# Reading the interface of a minibinder against a staphylococcal stress protein domain

The target is a general stress protein 17M-like domain-containing protein from Staphylococcus, and the sequence used here may be a single domain of it. The site is mostly helical, with a small nonpolar patch surrounded by polar and charged side chains, many of them acidic.

Target sequence: MKPVVKAYKNDSELEVNVAALQDKGIGNQDIYVLSLDKSRTDKIVEDTSILGIDIKKENDSERDALKRKLIGLGVDEGEIASFKSDMDDGKVYLIVTDSRVRGLL

The starting design, a 78-residue minibinder: HPDLEEEYKRLIELARKYGISEEELRKEFEEFLRRQGVEPPAGLSAEGMLEYLRENASRKTFIHFLASLLRLIRRRAQ

The predicted pose of the binder on its target:
């Protein structure tokens, strides 16, 4: 099942959308957040109780591990290619592995 | 919670764009508070509701009200 992926510049907008998903019964274990900044990701995780994806860019093995994680969640390789540009622009990604949310984001 | 207050203002403006009335907004707010087990104050304006949230709501409660407002907007927008 293909995940729903959405990027946000505004973290509180992301948090409100997460709460709307939670209110509709989407499980926290099906919701992931990803940003370039571990502290930004960790704050959102603390505020929402969803899953964080850690970015470690210290070597090729760590970059490959992130890509494999995203592919394992069902994110298209083409979508992953644009993540860096969007995150460099200050965006944070929400990834939801429950397809029922397609019209909710 | 200045970030949540900014999101509130954005959502109120969006609600008005989709034709959601002050009465509809107040009803959503009152129903939300009743679901929290709180008897809501009557007759608040959008600014009065923001002041209430600022003074009385935890961050989590504030976020969940914004989520209910977003859902109301989305139902209107289809």
């Amino acid at each position: 099942m293909k995940p729903v992926v959405k990027a946000y510049k505004n973290d509180s907008e992301l948090e409100v959308n997460v709460a709307a998903l939670q209110d509709k019964g989407i499980g926290n274990q099906d919701i992931y957040v990803l940003s370039l900044d571990k502290s930004r990701t960790d704050k959102i995780v603390e505020d929402t109780s969803i899953l964080g994806i850690d970015i470690k860019k210290e070597n090729d093995s760590e970059r490959d591990a992130l890509k494999r994680k995203l592919i394992g969640l069902g994110v298209d390789e083409g979508e992953i290619a644009s993540f860096k540009s969007d995150m460099d622009d200050g965006k944070v990604y929400l990834i939801v592995t429950d397809s029922r949310v397609r019209g909710l984001l | 919670h200045p970030d949540l207050e900014e999101e509130y203002k954005r959502l109120i403006e969006l609600a008005r764009k989709y034709g959601i009335s002050e009465e509809e907004l107040r009803k959503e707010f009152e129903e939300f508070l009743r679901r929290q087990g709180v008897e809501p104050p009557a007759g608040l304006s959008a600014e009065g509701m923001l002041e209430y949230l600022r003074e009385n709501a935890s961050r989590k409660t504030f976020i969940h009200f914004l989520a209910s407002l977003l859902r109301l907007i989305r139902r209107r927008a289809q």

The binder meets the target through helices 1 and 4. On helix 1, Asp3 lies against target Ser12, Glu7 lies against target Glu13, and Arg10 forms a salt bridge with that same glutamate. On helix 4, Ile63, Leu66, Ala67 and Leu70 together cover target Glu15, Val16, Asn17, Ala19 and Ala20. Binder Arg59 pairs with target Glu15 and Asp47, His64 hydrogen-bonds to target Asp23, and Arg74 hydrogen-bonds to target Asn17 and the backbone of Leu104.

All structures and substitution effects here are inferred from computed predictions, not measured. Each step changes the binder and is compared with the current lead, the best design up to that point.

## Step 1: Leu4→Lys/Leu70→Arg

Replacing both leucines with basic residues is predicted to be strongly deleterious. In the starting design, Leu70 rests on target Val16 and Asn17, while Leu4 only grazes target Ser12. The variant cannot be placed reliably on the target. A charge forced against the nonpolar valine is a plausible cause, although the two substitutions are not separated. The starting design remains the current lead.

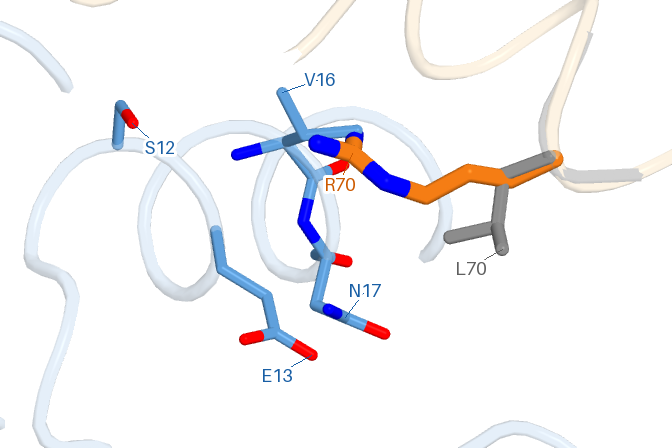
Leu70→Arg overlaid on the earlier pose, with the old side chain in gray, the new one in orange, and target Ser12, Glu13, Val16 and Asn17 in blue. Dashes in these pictures mark polar contacts in a single prediction; only those that persist from model to model count as bonds in the text.

## Step 2: Glu31→Ala/Ala67→Gly

This pair is favored by the calculation, and both substitutions are carried forward. Position 31, on helix 2, has no persistent contact with the target before or after. Ala67 sits against target Ala19 and Ala20, whereas glycine only skims them and Val16.

Elsewhere, binder Arg59 gains packing on target Asp47, and Arg71 reaches target Ala20, though near the like-charged Lys24. Binder Ile63 loses its contact with target Val16. Glycine usually costs helix stability, but removing a methyl group may let these helices settle together better. A contribution from Ala31 cannot be excluded.

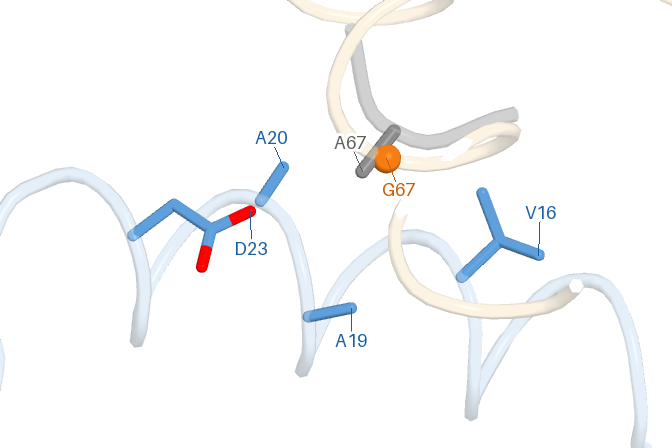
Ala67→Gly beside target Val16, Ala19, Ala20 and Asp23.

## Step 3: Leu66→Tyr

With tyrosine at position 66, computed binding goes down sharply, so leucine stays. Leu66 makes an aliphatic contact with target Val16, and the variant has no dependable binding pose. Because this substitution comes alone, the loss belongs to position 66. The larger, rigid ring and its polar hydroxyl probably fit poorly in a space that suits leucine.

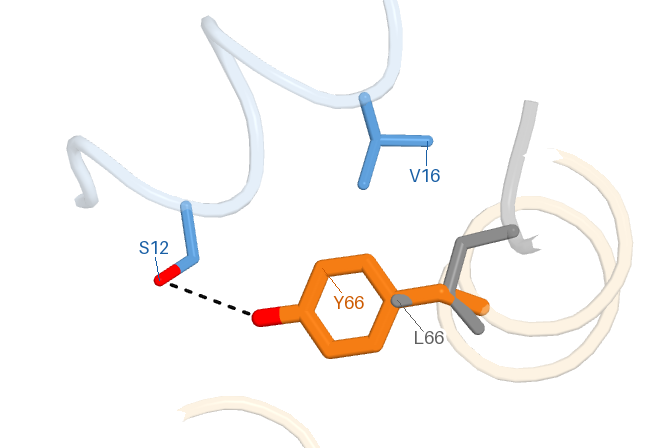
Leu66→Tyr with target Ser12 and Val16.

## Step 4: Leu4→Ala/Arg59→Met

This variant is predicted to bind much more weakly and is dropped. Position 4 brushes target Ser12 as either leucine or alanine. Arg59, however, forms salt bridges with target Glu15 and Asp47, and methionine keeps no lasting contact at all. Binder Ile63 regains target Val16, which evidently does not compensate.

The lost charge pairing is the likelier explanation, even with target Lys43 nearby: methionine is long and flexible but offers little to carboxylates.

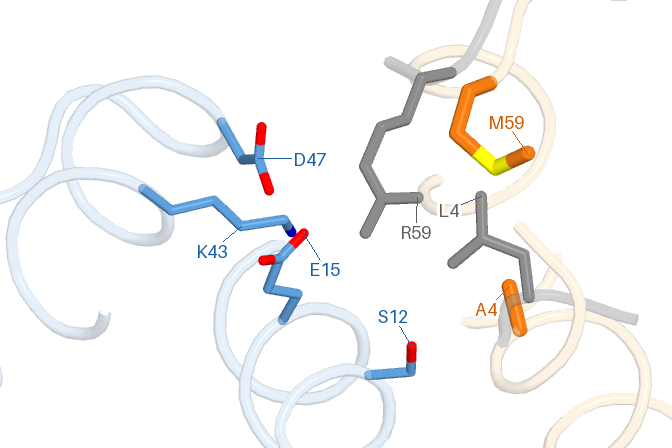
Leu4→Ala/Arg59→Met with target Ser12, Glu15, Lys43 and Asp47.

## Step 5: Ile63→Thr

Threonine at position 63 is predicted to be neutral, and the current lead keeps isoleucine. Ile63 lies against target Glu15 and Asp47, while threonine lies against Glu15 and Val16. Binder Arg59 also loses its packing on target Asp47. Both side chains are beta-branched, and this spot between the acidic and nonpolar surfaces seems to accept the smaller, more polar one.

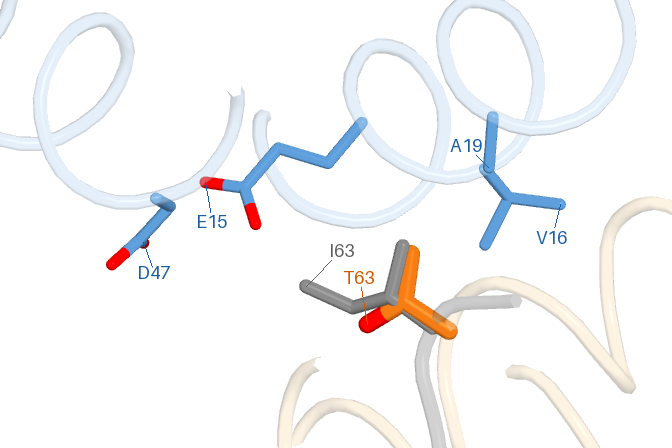
Ile63→Thr among target Glu15, Val16, Ala19 and Asp47.

## Step 6: Leu11→Phe

The calculation disfavors phenylalanine at position 11, so it is not kept. Leu11 hardly reaches target Val16, whereas the ring makes full contact with it. Meanwhile, binder Arg59 stops packing on target Asp47. That also happens in the neutral step 5, so it is not a sufficient explanation. The added bulk may crowd neighboring side chains around the valine.

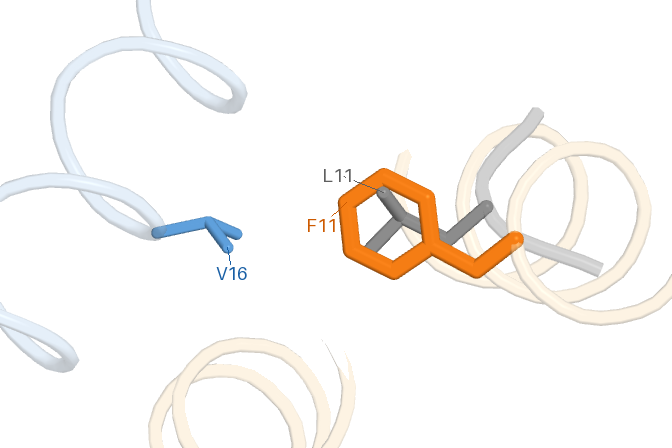
Leu11→Phe next to target Val16.

## Step 7: Arg10→Phe/Leu66→Lys

Together these substitutions cause a large fall in computed binding, and neither is retained. In the current lead, Arg10 has only a glancing contact with target Glu13, while Leu66 sits on target Val16. No reliable complex emerges for the variant. Burying a lysine charge against valine is the natural suspect, though Phe10 may add to the loss.

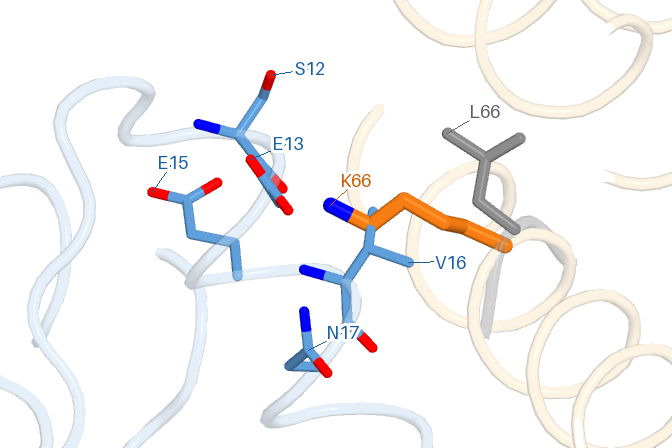
Leu66→Lys superimposed on the earlier pose, near target Ser12, Glu15 and Val16.

## Step 8: Leu66→Arg

Arginine at position 66 is predicted to be highly deleterious, leaving the current lead unchanged. Once the leucine against target Val16 is replaced, the binder's placement again becomes uncertain. Target Glu15 is nearby, but a possible charge partner apparently cannot make up for the nonpolar fit. Tyrosine and arginine are both longer and more polar than leucine, so size and polarity may each matter.

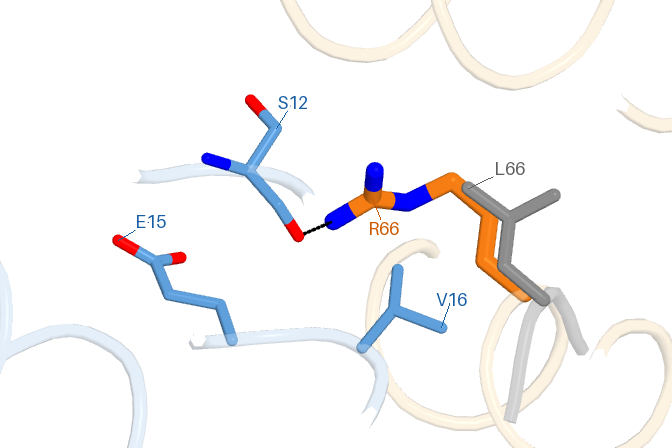
Leu66→Arg alongside target Ser12, Glu15 and Val16.

## Step 9: Glu7→Gln/Gly67→Asn

Introducing these two amides is strongly disfavored by the calculation, and the pair is set aside. In the current lead, Glu7 lies against target Glu13, and Gly67 passes lightly over target Val16, Ala19 and Ala20. The variant gives no trustworthy pose to inspect. Asparagine may be too large where the helices approach closely, but this step alone cannot assign the loss.

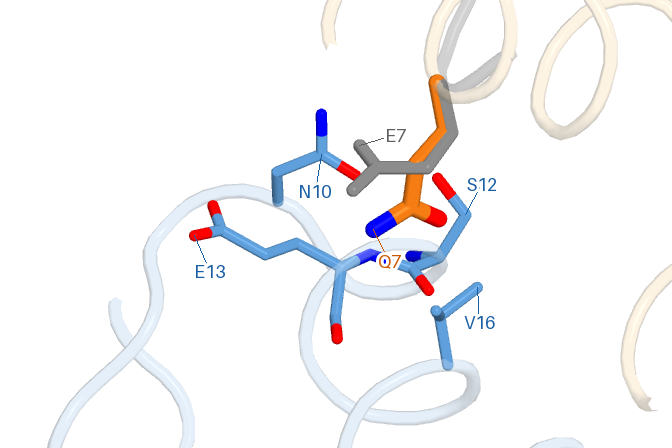
Glu7→Gln mapped onto the earlier pose, with target Asn10, Ser12, Glu13 and Val16.

## Step 10: Glu7→Lys/Leu66→Trp

Much weaker binding is predicted for this combination, so the current lead stands. The original residues contact target Glu13 and Val16 respectively, and the variant finds no well-defined position on the target. Lysine might be expected to complement the glutamate, but its own effect cannot be read here. Given the result with tyrosine, the still larger tryptophan at position 66 could account for the drop.

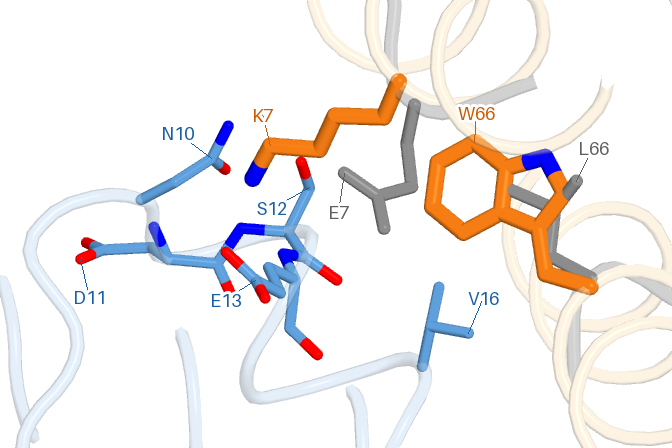
Glu7→Lys/Leu66→Trp overlaid on the earlier pose, near target Ser12, Glu13 and Val16.

## Step 11: Lys60→Ala/Leu70→Met

Computed binding drops steeply with this pair, which is discarded. Lys60 rests on target Asp47, and alanine loses that contact. Met70 still reaches target Val16 but gives up leucine's contact with Asn17. In addition, binder Arg59 loses its packing on target Asp47, and Arg74 comes near the positive charge of target Lys6.

Either substitution could be responsible: one removes a basic side chain from an acidic surface, and the other trades a branched shape for a more flexible one.

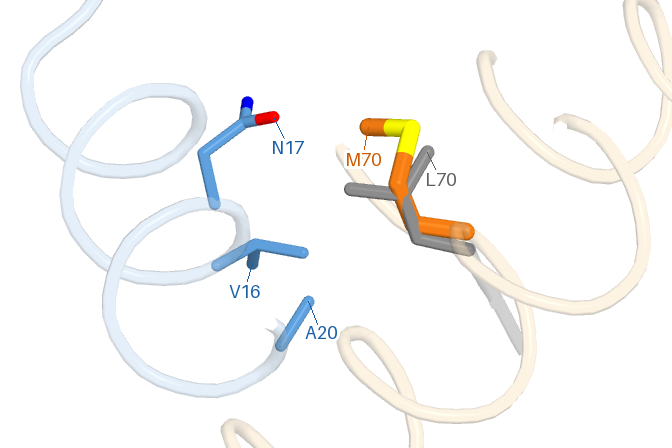
Leu70→Met facing target Val16, Asn17 and Ala20.

## Step 12: Glu7→Gln

On its own, glutamine at position 7 is predicted to be beneficial, and it joins the current lead. Glu7 contacts only target Glu13, while Gln7 spreads across Ser12, Glu13 and Val16 and can hydrogen-bond to the serine. The amide keeps glutamate's size without its charge, which probably lets it lie more comfortably beside an acidic residue.

This also clarifies step 9. That variant differs from this one only by Asn67, so its large loss traces to the asparagine.

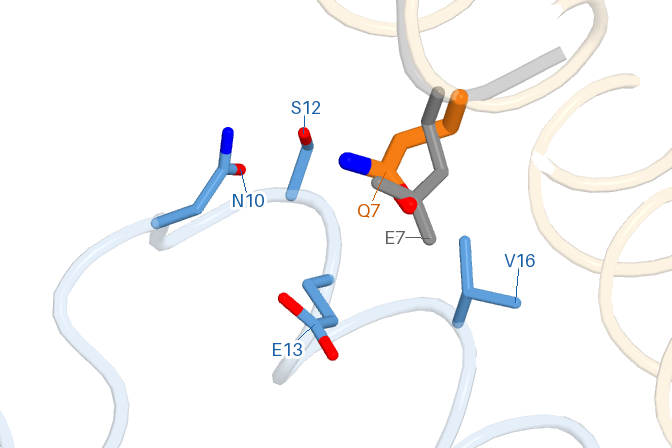
Glu7→Gln with target Asn10, Ser12, Glu13 and Val16.

## Step 13: Tyr8→Phe

Removing the hydroxyl at position 8 leaves computed binding about the same, and tyrosine is retained. Neither ring has a consistent contact with the target, which fits a neutral result for such a conservative substitution.

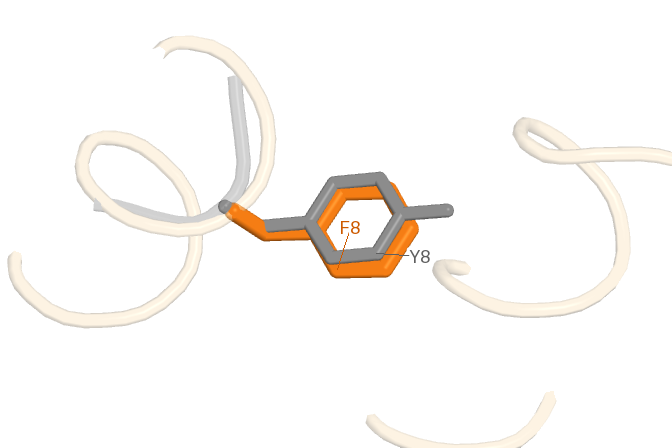
Tyr8→Phe, with no target residue near enough to be drawn.

## Step 14: His64→Arg/Arg74→Gln

This variant is predicted to bind more tightly and becomes the current lead. His64 lies against target Ala19 and Gln22 and hydrogen-bonds to Asp23, whereas Arg64 merely grazes Ala19. Arg74 hydrogen-bonds to target Asn17 and the Leu104 backbone, whereas Gln74 only brushes Ala20 and Leu104.

Both positions therefore lose direct interactions, and the visible gain is that binder Leu70 now also covers target Ala20. Helix 4 may seat better on the nonpolar patch, but the contacts do not fully explain the result, and neither substitution can take the credit alone.

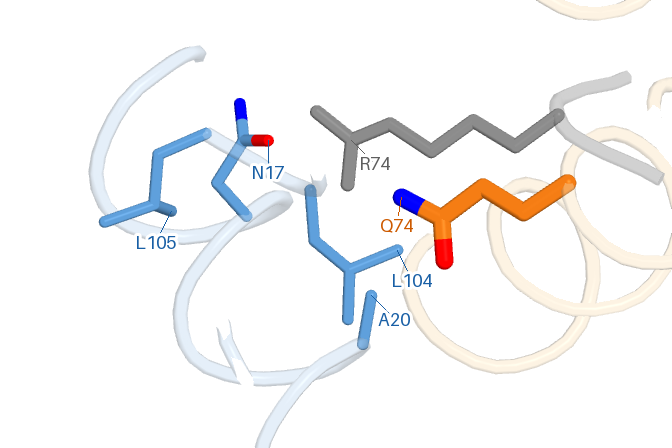
Arg74→Gln near target Asn17, Ala20, Leu104 and Leu105.

## Step 15: Asp3→Gln/Arg10→His

These helix 1 substitutions are predicted to be deleterious and are not adopted. Asp3 rests on target Ser12, close to the like-charged Glu15, while glutamine only skims Asn10 and Ser12. His10 loses arginine's faint contact with target Glu13.

Binder Gln7 also loses its hydrogen bond to target Ser12 and its contact with Val16, and Arg59 no longer packs against target Asp47. Any relief of charge repulsion seems to be outweighed by a poorer placement of helix 1.

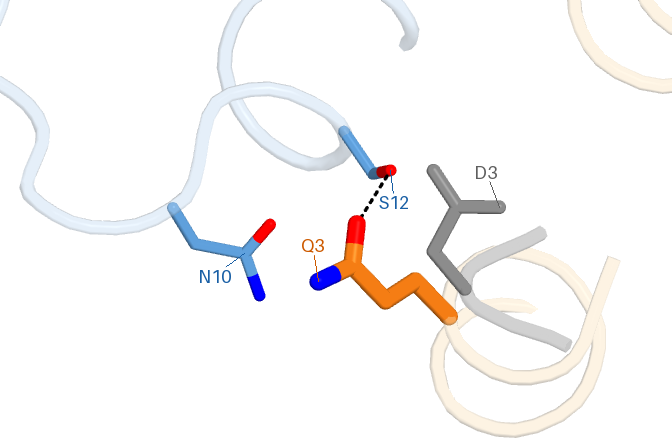
Asp3→Gln beside target Asn10 and Ser12.

## Step 16: Leu25→Ile/Lys60→Arg

The predicted effect of this pair is neutral, so the current lead is unchanged. Position 25, on helix 2, has no stable target contact in either form. Arg60 reproduces what lysine does, lying against target Asp47 and hydrogen-bonding to Ser49. Either long, basic side chain appears to serve here.

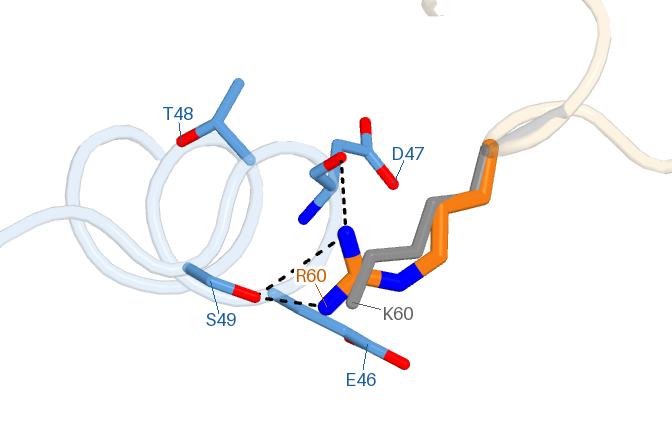
Lys60→Arg with target Glu46, Asp47, Thr48 and Ser49.

## Step 17: Gln7→Lys/Gly67→Ala

The calculation heavily disfavors this combination, and it is not carried forward. Lys7 loses glutamine's hold on target Ser12 and scarcely reaches Glu13 and Val16. Ala67 again presses on target Ala19 and Ala20.

Binder Ile63 regains target Val16, and Arg64 forms a salt bridge with target Asp23, but Arg59, Lys60 and Ile63 all lose their packing on target Asp47. This partly reverses the changes of step 2, suggesting that the methyl group tilts helix 4 away from that aspartate. Lys7 may share in the loss.

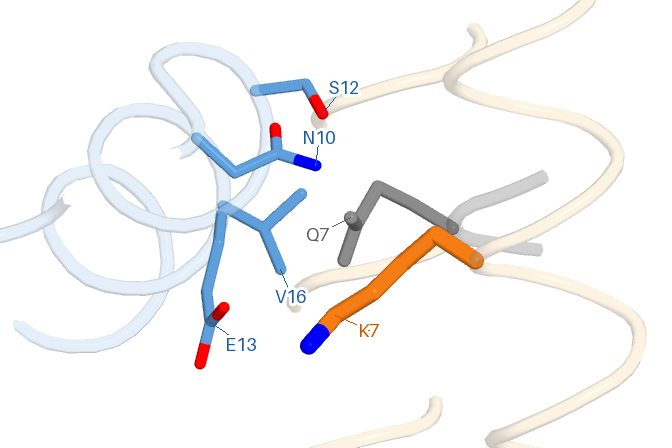
Gln7→Lys among target Asn10, Ser12, Glu13 and Val16.

## The final design and what this target wants

The best design overall is the one from step 14: HPDLEEQYKRLIELARKYGISEEELRKEFEAFLRRQGVEPPAGLSAEGMLEYLRENASRKTFIRFLGSLLRLIQRRAQ

It carries Glu7→Gln/Glu31→Ala/His64→Arg/Ala67→Gly/Arg74→Gln. Its interface is modelled with confidence, and it is predicted to bind much more tightly than the starting design.

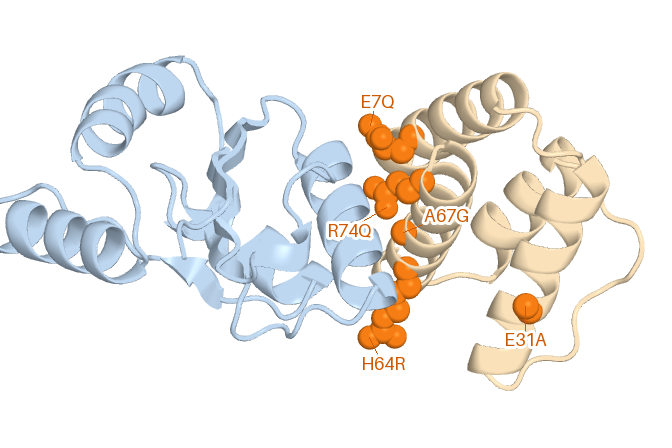
The final complex, with the target in pale blue, the binder in pale orange, and side chains that differ from the start as orange spheres.

At the center, the predictions favor leucines at binder positions 66 and 70 over target Val16, with Leu70 extending to Asn17 and Ala20. The evidence is firmest at position 66, where every variant with an aromatic or basic residue is strongly disfavored. Position 70 is only changed in pairs. Between them, glycine is preferred at position 67, opposite target Ala19 and Ala20, where asparagine is costly and even alanine may be too large.

At the acidic edge formed by target Glu15 and Asp47, the predictions favor arginine at position 59 and lysine or arginine at 60, with isoleucine or threonine accepted at 63. On helix 1, they favor an uncharged glutamine at position 7 against target Ser12, Glu13 and Val16, with Asp3 and Arg10 left in place. Arg64 and Gln74 are favored as a pair despite making little contact. Binder Arg71 rests on target Ala20, Asp23 and Lys24, but its contribution is untested.

The predictions argue against putting bulk or charge around target Val16, filling the space at binder position 67, or removing the basic residues that face target Asp47.